# Tuning a minibinder against a nucleotide pyrophosphohydrolase

A tyrosine on a strand, just past a glycine-rich loop, is the landmark of this site on the (deoxy)nucleoside triphosphate pyrophosphohydrolase from uncultured Butyricicoccus sp. A helical minibinder of 91 residues sits against it. All structures and binding outcomes here come from computational prediction, not experiment.

Target sequence: MIEVAAVILQAQDGKILICRRGAGGNCAYLWEFPGGKREQGESIEACAVRECQEELGIEVELDGVYDTHFFAYPDKEIAFTFFMGKIKSGTPTLYVHSGLCWVTRDELGQFTFCPADCELIARLMREAV

Starting binder: SKAILEELFGNGRKYKGSFAEMKLMMTPRIMEYVKKYGLTAEMVEEVVEEDPENVFARYGLARLMQTWPDSDEEAERGLAILESVQAEMNQ

The predicted pose of the binder on its target:
């Protein structure tokens, strides 16, 4: 079982950071939340913080688990943990992604996400009131 | 078979809703058909060739090409198809 942490980074104005994957792998050019695979010996929380540093060059504070689910790709099954969080320091930098955008929850429907994120996106949009 | 493709994509010629609504409706169905029936980009490409105005099939092709690209070229083709469908539906 592969475990993945991802972070829904929310700014003070309520906007959420989304990131666009690059070429060279699954879900090329699709949008996602920043995150990655848990490494041996690390908590899922530590994974989330580490991945934000590695991918975007930011230090984040986690505010709790927003959602969890399993997603089956044809070649693997992944256990996702999605945290709510905020940036403590740094400015997001595109070390691995091809783009990023701060969006309202209502704007999420304008973007095409990785398949594993689609139910999460629907939930975020329903709760945007 | 042709029956599962017609079940999945058959309403795409007539669809009048928004691109955003189509994505919410079609993405889980496309993923379900991958899991249950082994839906491939090649199978969907044949549907698009026979019915180029079918927005469900064009979307499905783009999604499969981007989700599991065989090459960077295929991923870029998938992105271009996706953008074309979005532009057409947002008119």
């Amino acid at each position: 079982m592969i475990e993945v942490a991802a972070v829904i980074l929310q700014a003070q104005d309520g906007k959420i950071l989304i990131c666009r994957r690059g070429a060279g792998g699954n879900c090329a050019y699709l949008w996602e939340f920043p995150g990655g695979k848990r490494e041996q010996g690390e908590s899922i929380e530590a994974c989330a913080v580490r991945e934000c540093q590695e991918e975007l060059g930011i230090e984040v504070e986690l505010d709790g688990v927003y959602d969890t689910h399993f997603f089956a790709y044809p070649d693997k099954e992944i256990a996702f943990t999605f945290f709510m969080g905020k940036i403590k320091s740094g400015t997001p930098t595109l070390y691995v992604h091809s783009g990023l955008c701060w969006v309202t929850r209502d704007e999420l429907g304008q973007f095409t996400f990785c398949p594993a994120d689609c139910e999460l996106i629907a939930r975020l949009m329903r709760e945007a009131v | 078979s042709k029956a599962i493709l017609e079940e999945l994509f058959g309403n795409g010629r007539k669809y009048k809703g928004s691109f955003a609504e189509m994505k919410l409706m079609m993405t889980p169905r496309i993923m379900e058909y991958v899991k249950k029936y082994g839906l491939t980009a090649e199978m969907v490409e044949e549907v698009v060739e026979e019915d180029p105005e079918n927005v469900f099939a064009r979307y499905g092709l783009a999604r499969l090409m981007q989700t599991w690209p065989d090459s960077d070229e295929e991923a870029e083709r998938g992105l271009a198809i996706l953008e074309s469908v979005q532009a057409e539906m947002n008119q």

Each variant mutates the binder and is compared with the template, the best design so far.

## 1. T67->M

What does a longer side chain do at the end of helix 4?

Result: The variant ranks far worse. T67 rests against target P115 while its backbone hydrogen-bonds to target C27. With methionine, the binder cannot be placed reliably, perhaps because the extra length disturbs this close approach.

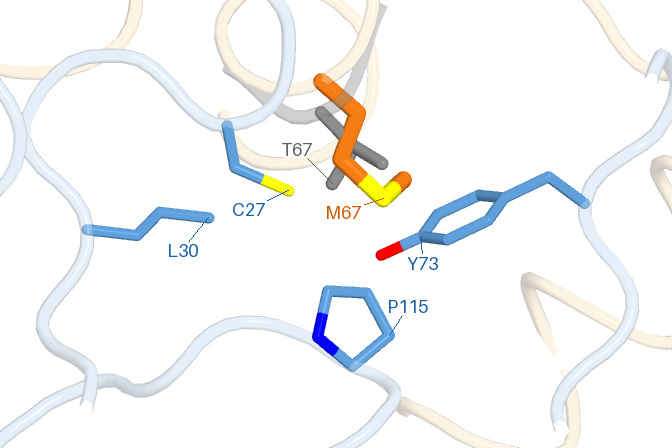
T67->M is shown with the old side chain gray, the new one orange, and target C27, L30, Y73 and P115 blue. In every panel, a dashed line is a polar contact in that particular model; only those that persist from model to model count as bonds in the text.

## 2. L82->F

Can an aromatic ring replace this helix 5 leucine?

Result: The mutation is predicted to be very harmful. L82 touches target T112, and no dependable complex emerges with phenylalanine. The rigid ring may be too bulky here.

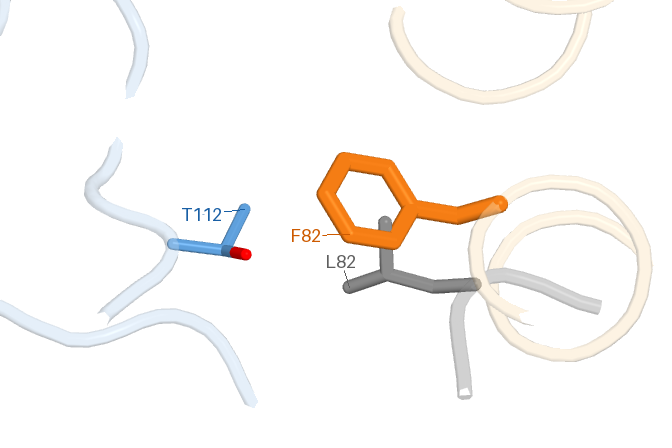
L82->F is shown beside target T112.

## 3. P69->T

How does threonine fare in the loop after helix 4?

Result: The modelled interface deteriorates sharply. P69 lies against target G25, and the binder's placement becomes uncertain without it. Proline's restricted backbone may hold the loop in shape.

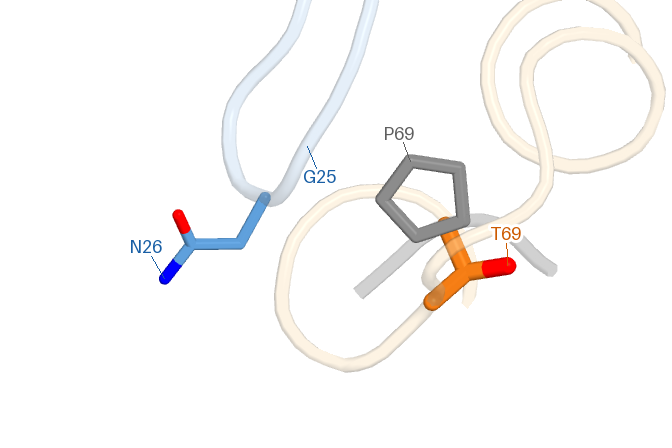
P69->T appears with target G25 and N26.

## 4. T27->L/E76->V

What if polar residues on helices 2 and 5 become hydrophobic?

Result: This pair ranks worse. L27 keeps threonine's contact with target C118 and adds P115. V76 still touches target Y29 but cannot form glutamate's hydrogen bond to it. Either mutation could be responsible.

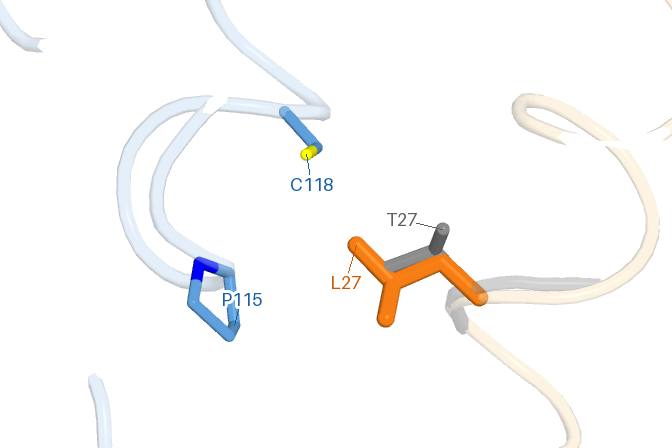
T27->L is drawn with target P115 and C118.

## 5. L79->I

Does it matter where this helix 5 side chain branches?

Result: Isoleucine ranks far worse. L79 leans on target Y29, whereas its isomer yields no trustworthy arrangement. Branching next to the backbone may spoil the fit against the ring or within the helix.

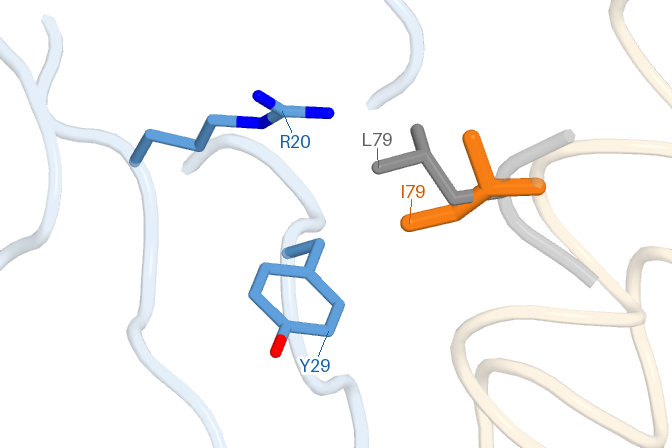
L79->I is shown near target R20 and Y29.

## 6. Q66->M/T67->I

What happens when the end of helix 4 turns hydrophobic?

Result: The modelled interface improves greatly, and this variant becomes the template. The backbone-to-backbone hydrogen bonds with target C27 and A28 persist. M66 gives up glutamine's side-chain bond to A28 and packs against target Y29 as well as L30, while I67 packs against target C27 as well as P115.

On helix 2, A20, T27 and M31 gain contacts with target G109, P115 and F71, respectively. Nonpolar side chains seem to suit this patch, and isoleucine keeps the branched shape of threonine that methionine lacks in variant 1. Neither mutation can be credited alone.

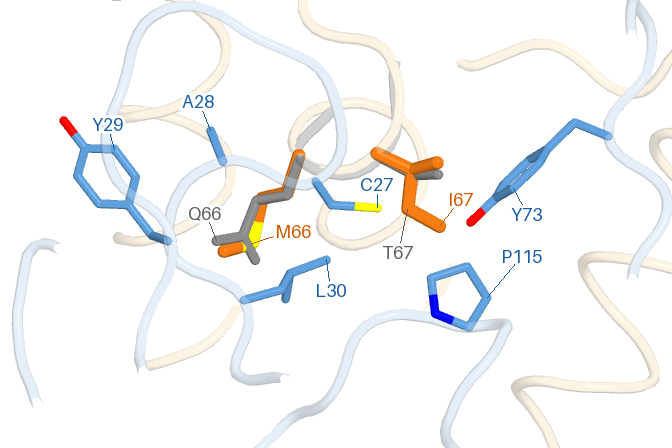
Q66->M/T67->I appears among target C27, A28, Y29, L30 and P115.

## 7. K23->L/R63->W

Can hydrophobic residues stand in for positive charges on helices 2 and 4?

Result: The pair is predicted to be harmless but no better, so the template stays. K23 hydrogen-bonds to target T112 and the backbone of G109 and F111, while L23 only packs against F111. W63 keeps arginine's bond to the target F113 backbone and its L30 contact, trading T112 for P115. New packing may offset the lost bonds.

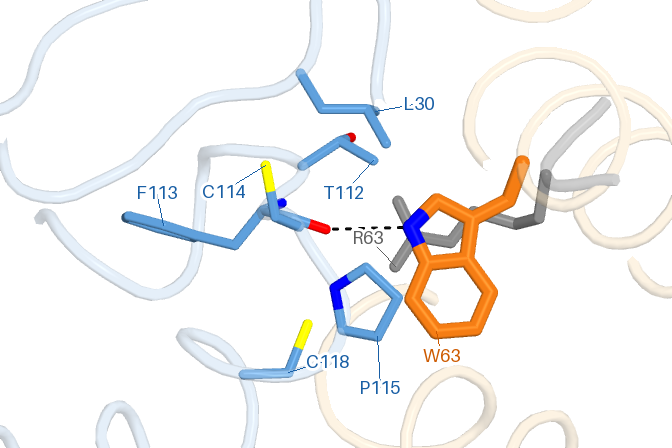
R63->W is shown with target L30, T112, F113 and P115.

## 8. E46->K

What does reversing a charge on helix 3 do?

Result: The ranking is about the same, and the mutation is not kept. Neither residue makes a lasting contact with the target, which probably explains the indifference.

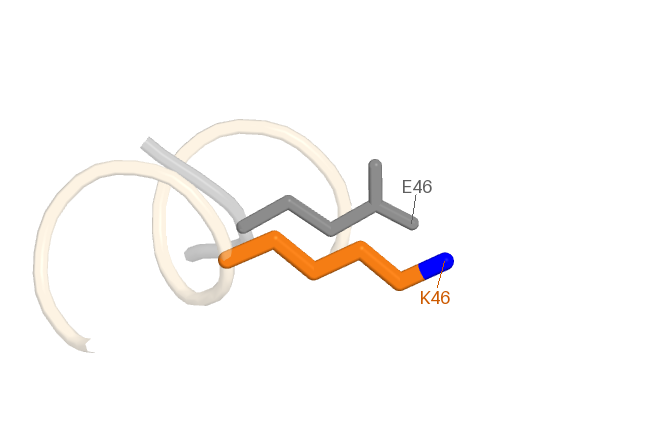
E46->K is shown with no target residue near enough to draw.

## 9. K23->T/M66->L

How do shorter side chains fare at these helix 2 and helix 4 positions?

Result: The modelled interface holds steady, and the template is retained. T23 loses lysine's hydrogen bonds and only grazes target G109 and T112, while L66 reproduces methionine's contacts. Binder Q86 gains a bond to the target Q110 backbone, possibly compensating.

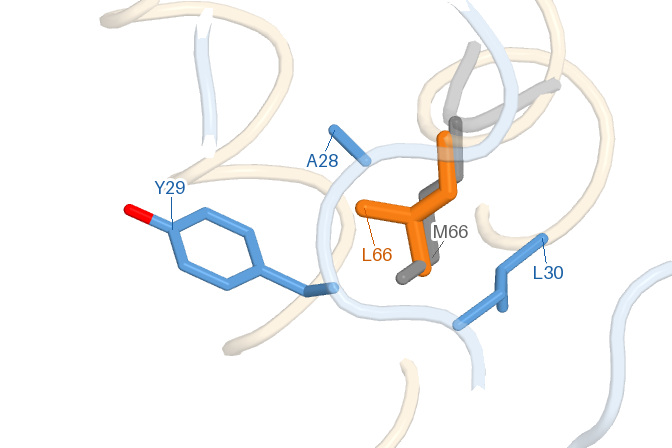
M66->L is drawn beside target A28, Y29 and L30.

## 10. R63->M

What if methionine replaces the arginine on helix 4?

Result: The mutation is predicted to be helpful and joins the template. M63 still packs against target L30 and T112 but drops the bond to the F113 backbone. Elsewhere, binder Q86 gains a bond to the target Q110 backbone, and binder E76 loses its bond to target Y29. A flexible, neutral chain may be easier to bury here than a charge.

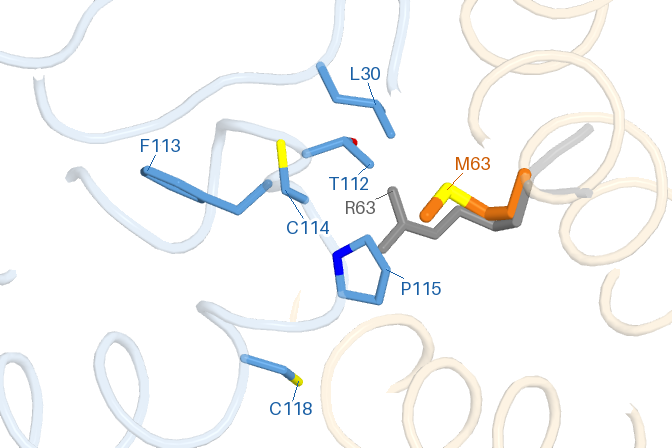
R63->M appears with target L30, T112 and F113.

## 11. A75->I

What does extra bulk do at this helix 5 alanine?

Result: The variant ranks worse. I75 adds target A28 to alanine's contact with Y29, but binder P69, D72 and E76 lose their contacts with target G25, G24 and Y29, respectively. The larger residue probably wedges its neighbours away from the target.

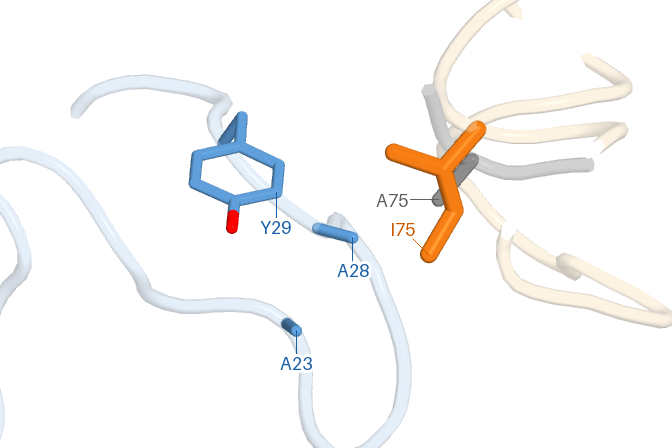
A75->I is shown near target A23, A28 and Y29.

## 12. L24->A/M66->K

What follows from trimming a helix 2 leucine and adding a charge to helix 4?

Result: The modelled interface deteriorates severely. In the template, L24 only brushes target C118 and A122, while M66 lies against target Y29 and L30. The variant has no reliable docked position. A charge on that hydrophobic patch is a plausible cause, though L24 might also support the binder's fold.

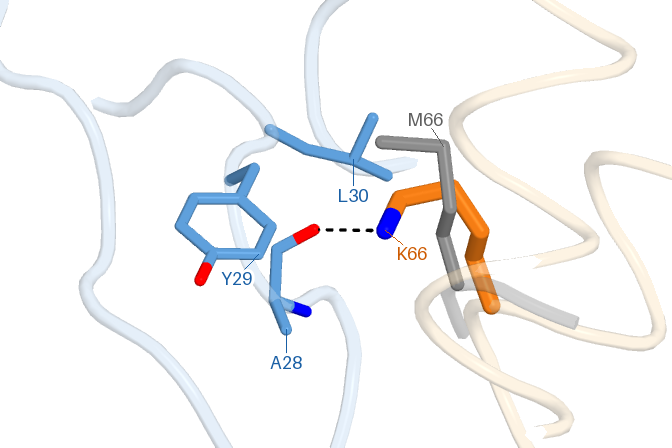
M66->K is drawn with target A28, Y29 and L30.

## 13. K35->E/D72->F

How does a charge reversal on helix 2 combine with a new ring on helix 5?

Result: Together they rank level with the template and are not adopted. E35 loses lysine's faint contact with target A72. F72 exchanges aspartate's bond to the target G24 backbone for packing against A23 and G24, and binder E76 regains its bond to target Y29. These changes may cancel out.

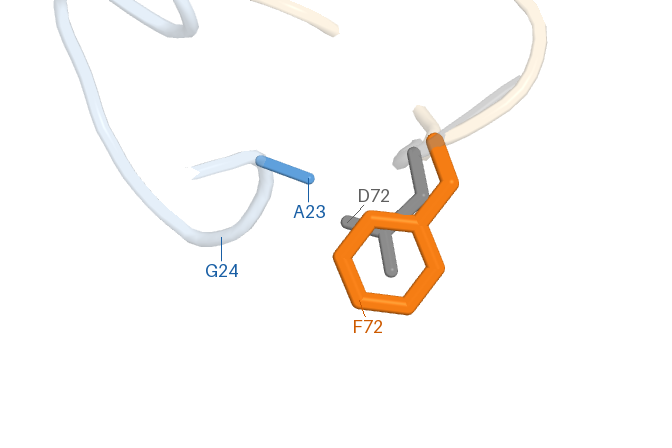
D72->F is shown beside target A23 and G24.

## 14. M63->K

Can lysine, similarly long and flexible, replace this helix 4 methionine?

Result: Lysine is predicted to be harmful. It bonds to the target F113 backbone, as arginine does, but loses the packing against L30 and T112. Binder Q86 also loses its bond to target Q110. Nonpolar packing appears to be worth more at position 63 than a hydrogen bond from a charged group.

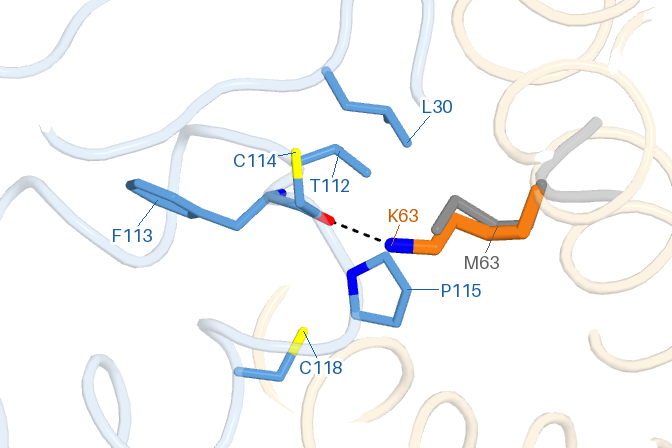
M63->K appears among target L30, T112 and F113.

## 15. K23->G/L82->H

What do glycine on helix 2 and histidine on helix 5 do together?

Result: The combination ranks worse. G23 loses all of lysine's target contacts. H82 keeps leucine's contact with target T112 and adds a hydrogen bond, while binder M66 slips off target Y29. Variants 7 and 9 tolerate losing K23, so the cause may instead be glycine loosening the helix, or another ring at position 82.

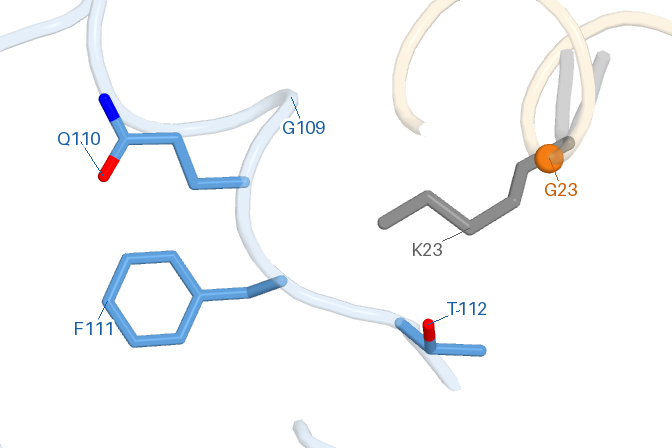
K23->G is drawn with target G109, Q110, F111 and T112.

## 16. L24->F

What does a larger hydrophobic residue do at this peripheral helix 2 position?

Result: It is predicted to be harmless, with no gain, and the template keeps leucine. L24 scarcely reaches target C118 and A122, whereas F24 packs against both, plus I121 and M125. The contacts do not explain the unchanged ranking.

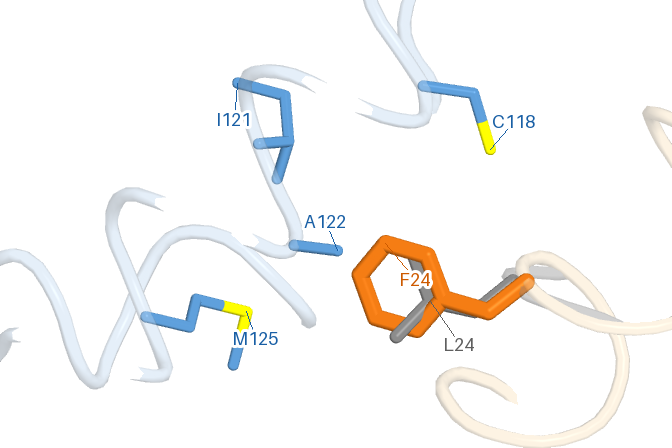
L24->F is shown with target C118, I121, A122 and M125.

## 17. M31->A

What happens when this helix 2 methionine is cut back to a methyl group?

Result: The modelled interface deteriorates. M31 spans target F71, Y73 and P115, but alanine no longer reaches Y73, and binder Q86 loses its bond to target Q110. New contacts from binder L24 and K35 apparently do not make up for the lost reach.

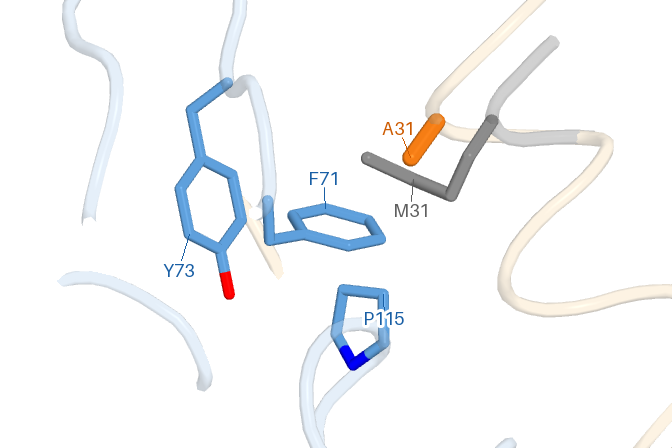
M31->A appears beside target F71, Y73 and P115.

## The best design

Variant 10 is the best overall. It carries R63->M/Q66->M/T67->I, ranks far better than the start, and has a confidently predicted interface.

Final binder: SKAILEELFGNGRKYKGSFAEMKLMMTPRIMEYVKKYGLTAEMVEEVVEEDPENVFARYGLAMLMMIWPDSDEEAERGLAILESVQAEMNQ

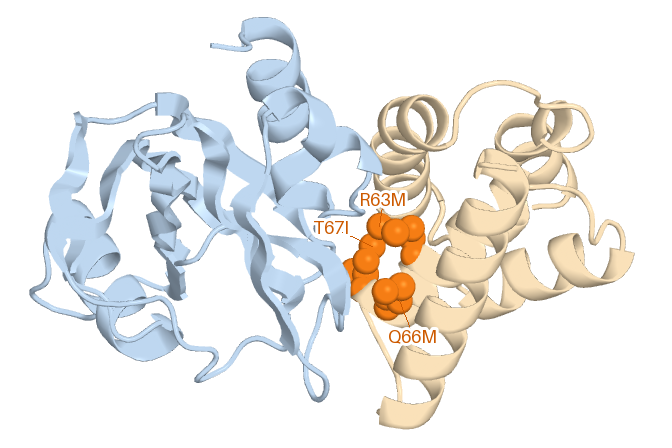
The final complex shows the target in pale blue and the binder in pale orange, with side chains that differ from the start as orange spheres.

## What does this target want from a binder?

The predictions favor a hydrophobic face on helix 4, with the backbone of positions 66 and 67 hydrogen-bonded to the target loop at C27 and A28. Methionine suits position 63, against target L30 and T112. Methionine at 66 with isoleucine at 67 covers target C27, Y29, L30 and P115, and leucine also appears acceptable at 66.

Around this core, they favor a long nonpolar residue at 31 to reach target Y73, proline at 69, a small residue at 75 and leucine at 79 against target Y29, and leucine at 82 against target T112. Positions 23, 24, 35, 46 and 72 tolerate some substitutions, several tested only in pairs.

The predictions argue against lysine at 63, methionine at 67, isoleucine at 75 or 79, and phenylalanine at 82. Lysine at 66 and glycine at 23 are also suspect, though neither is tested alone. An added contact or hydrogen bond is no guarantee of better predicted binding, especially when neighbouring contacts are lost.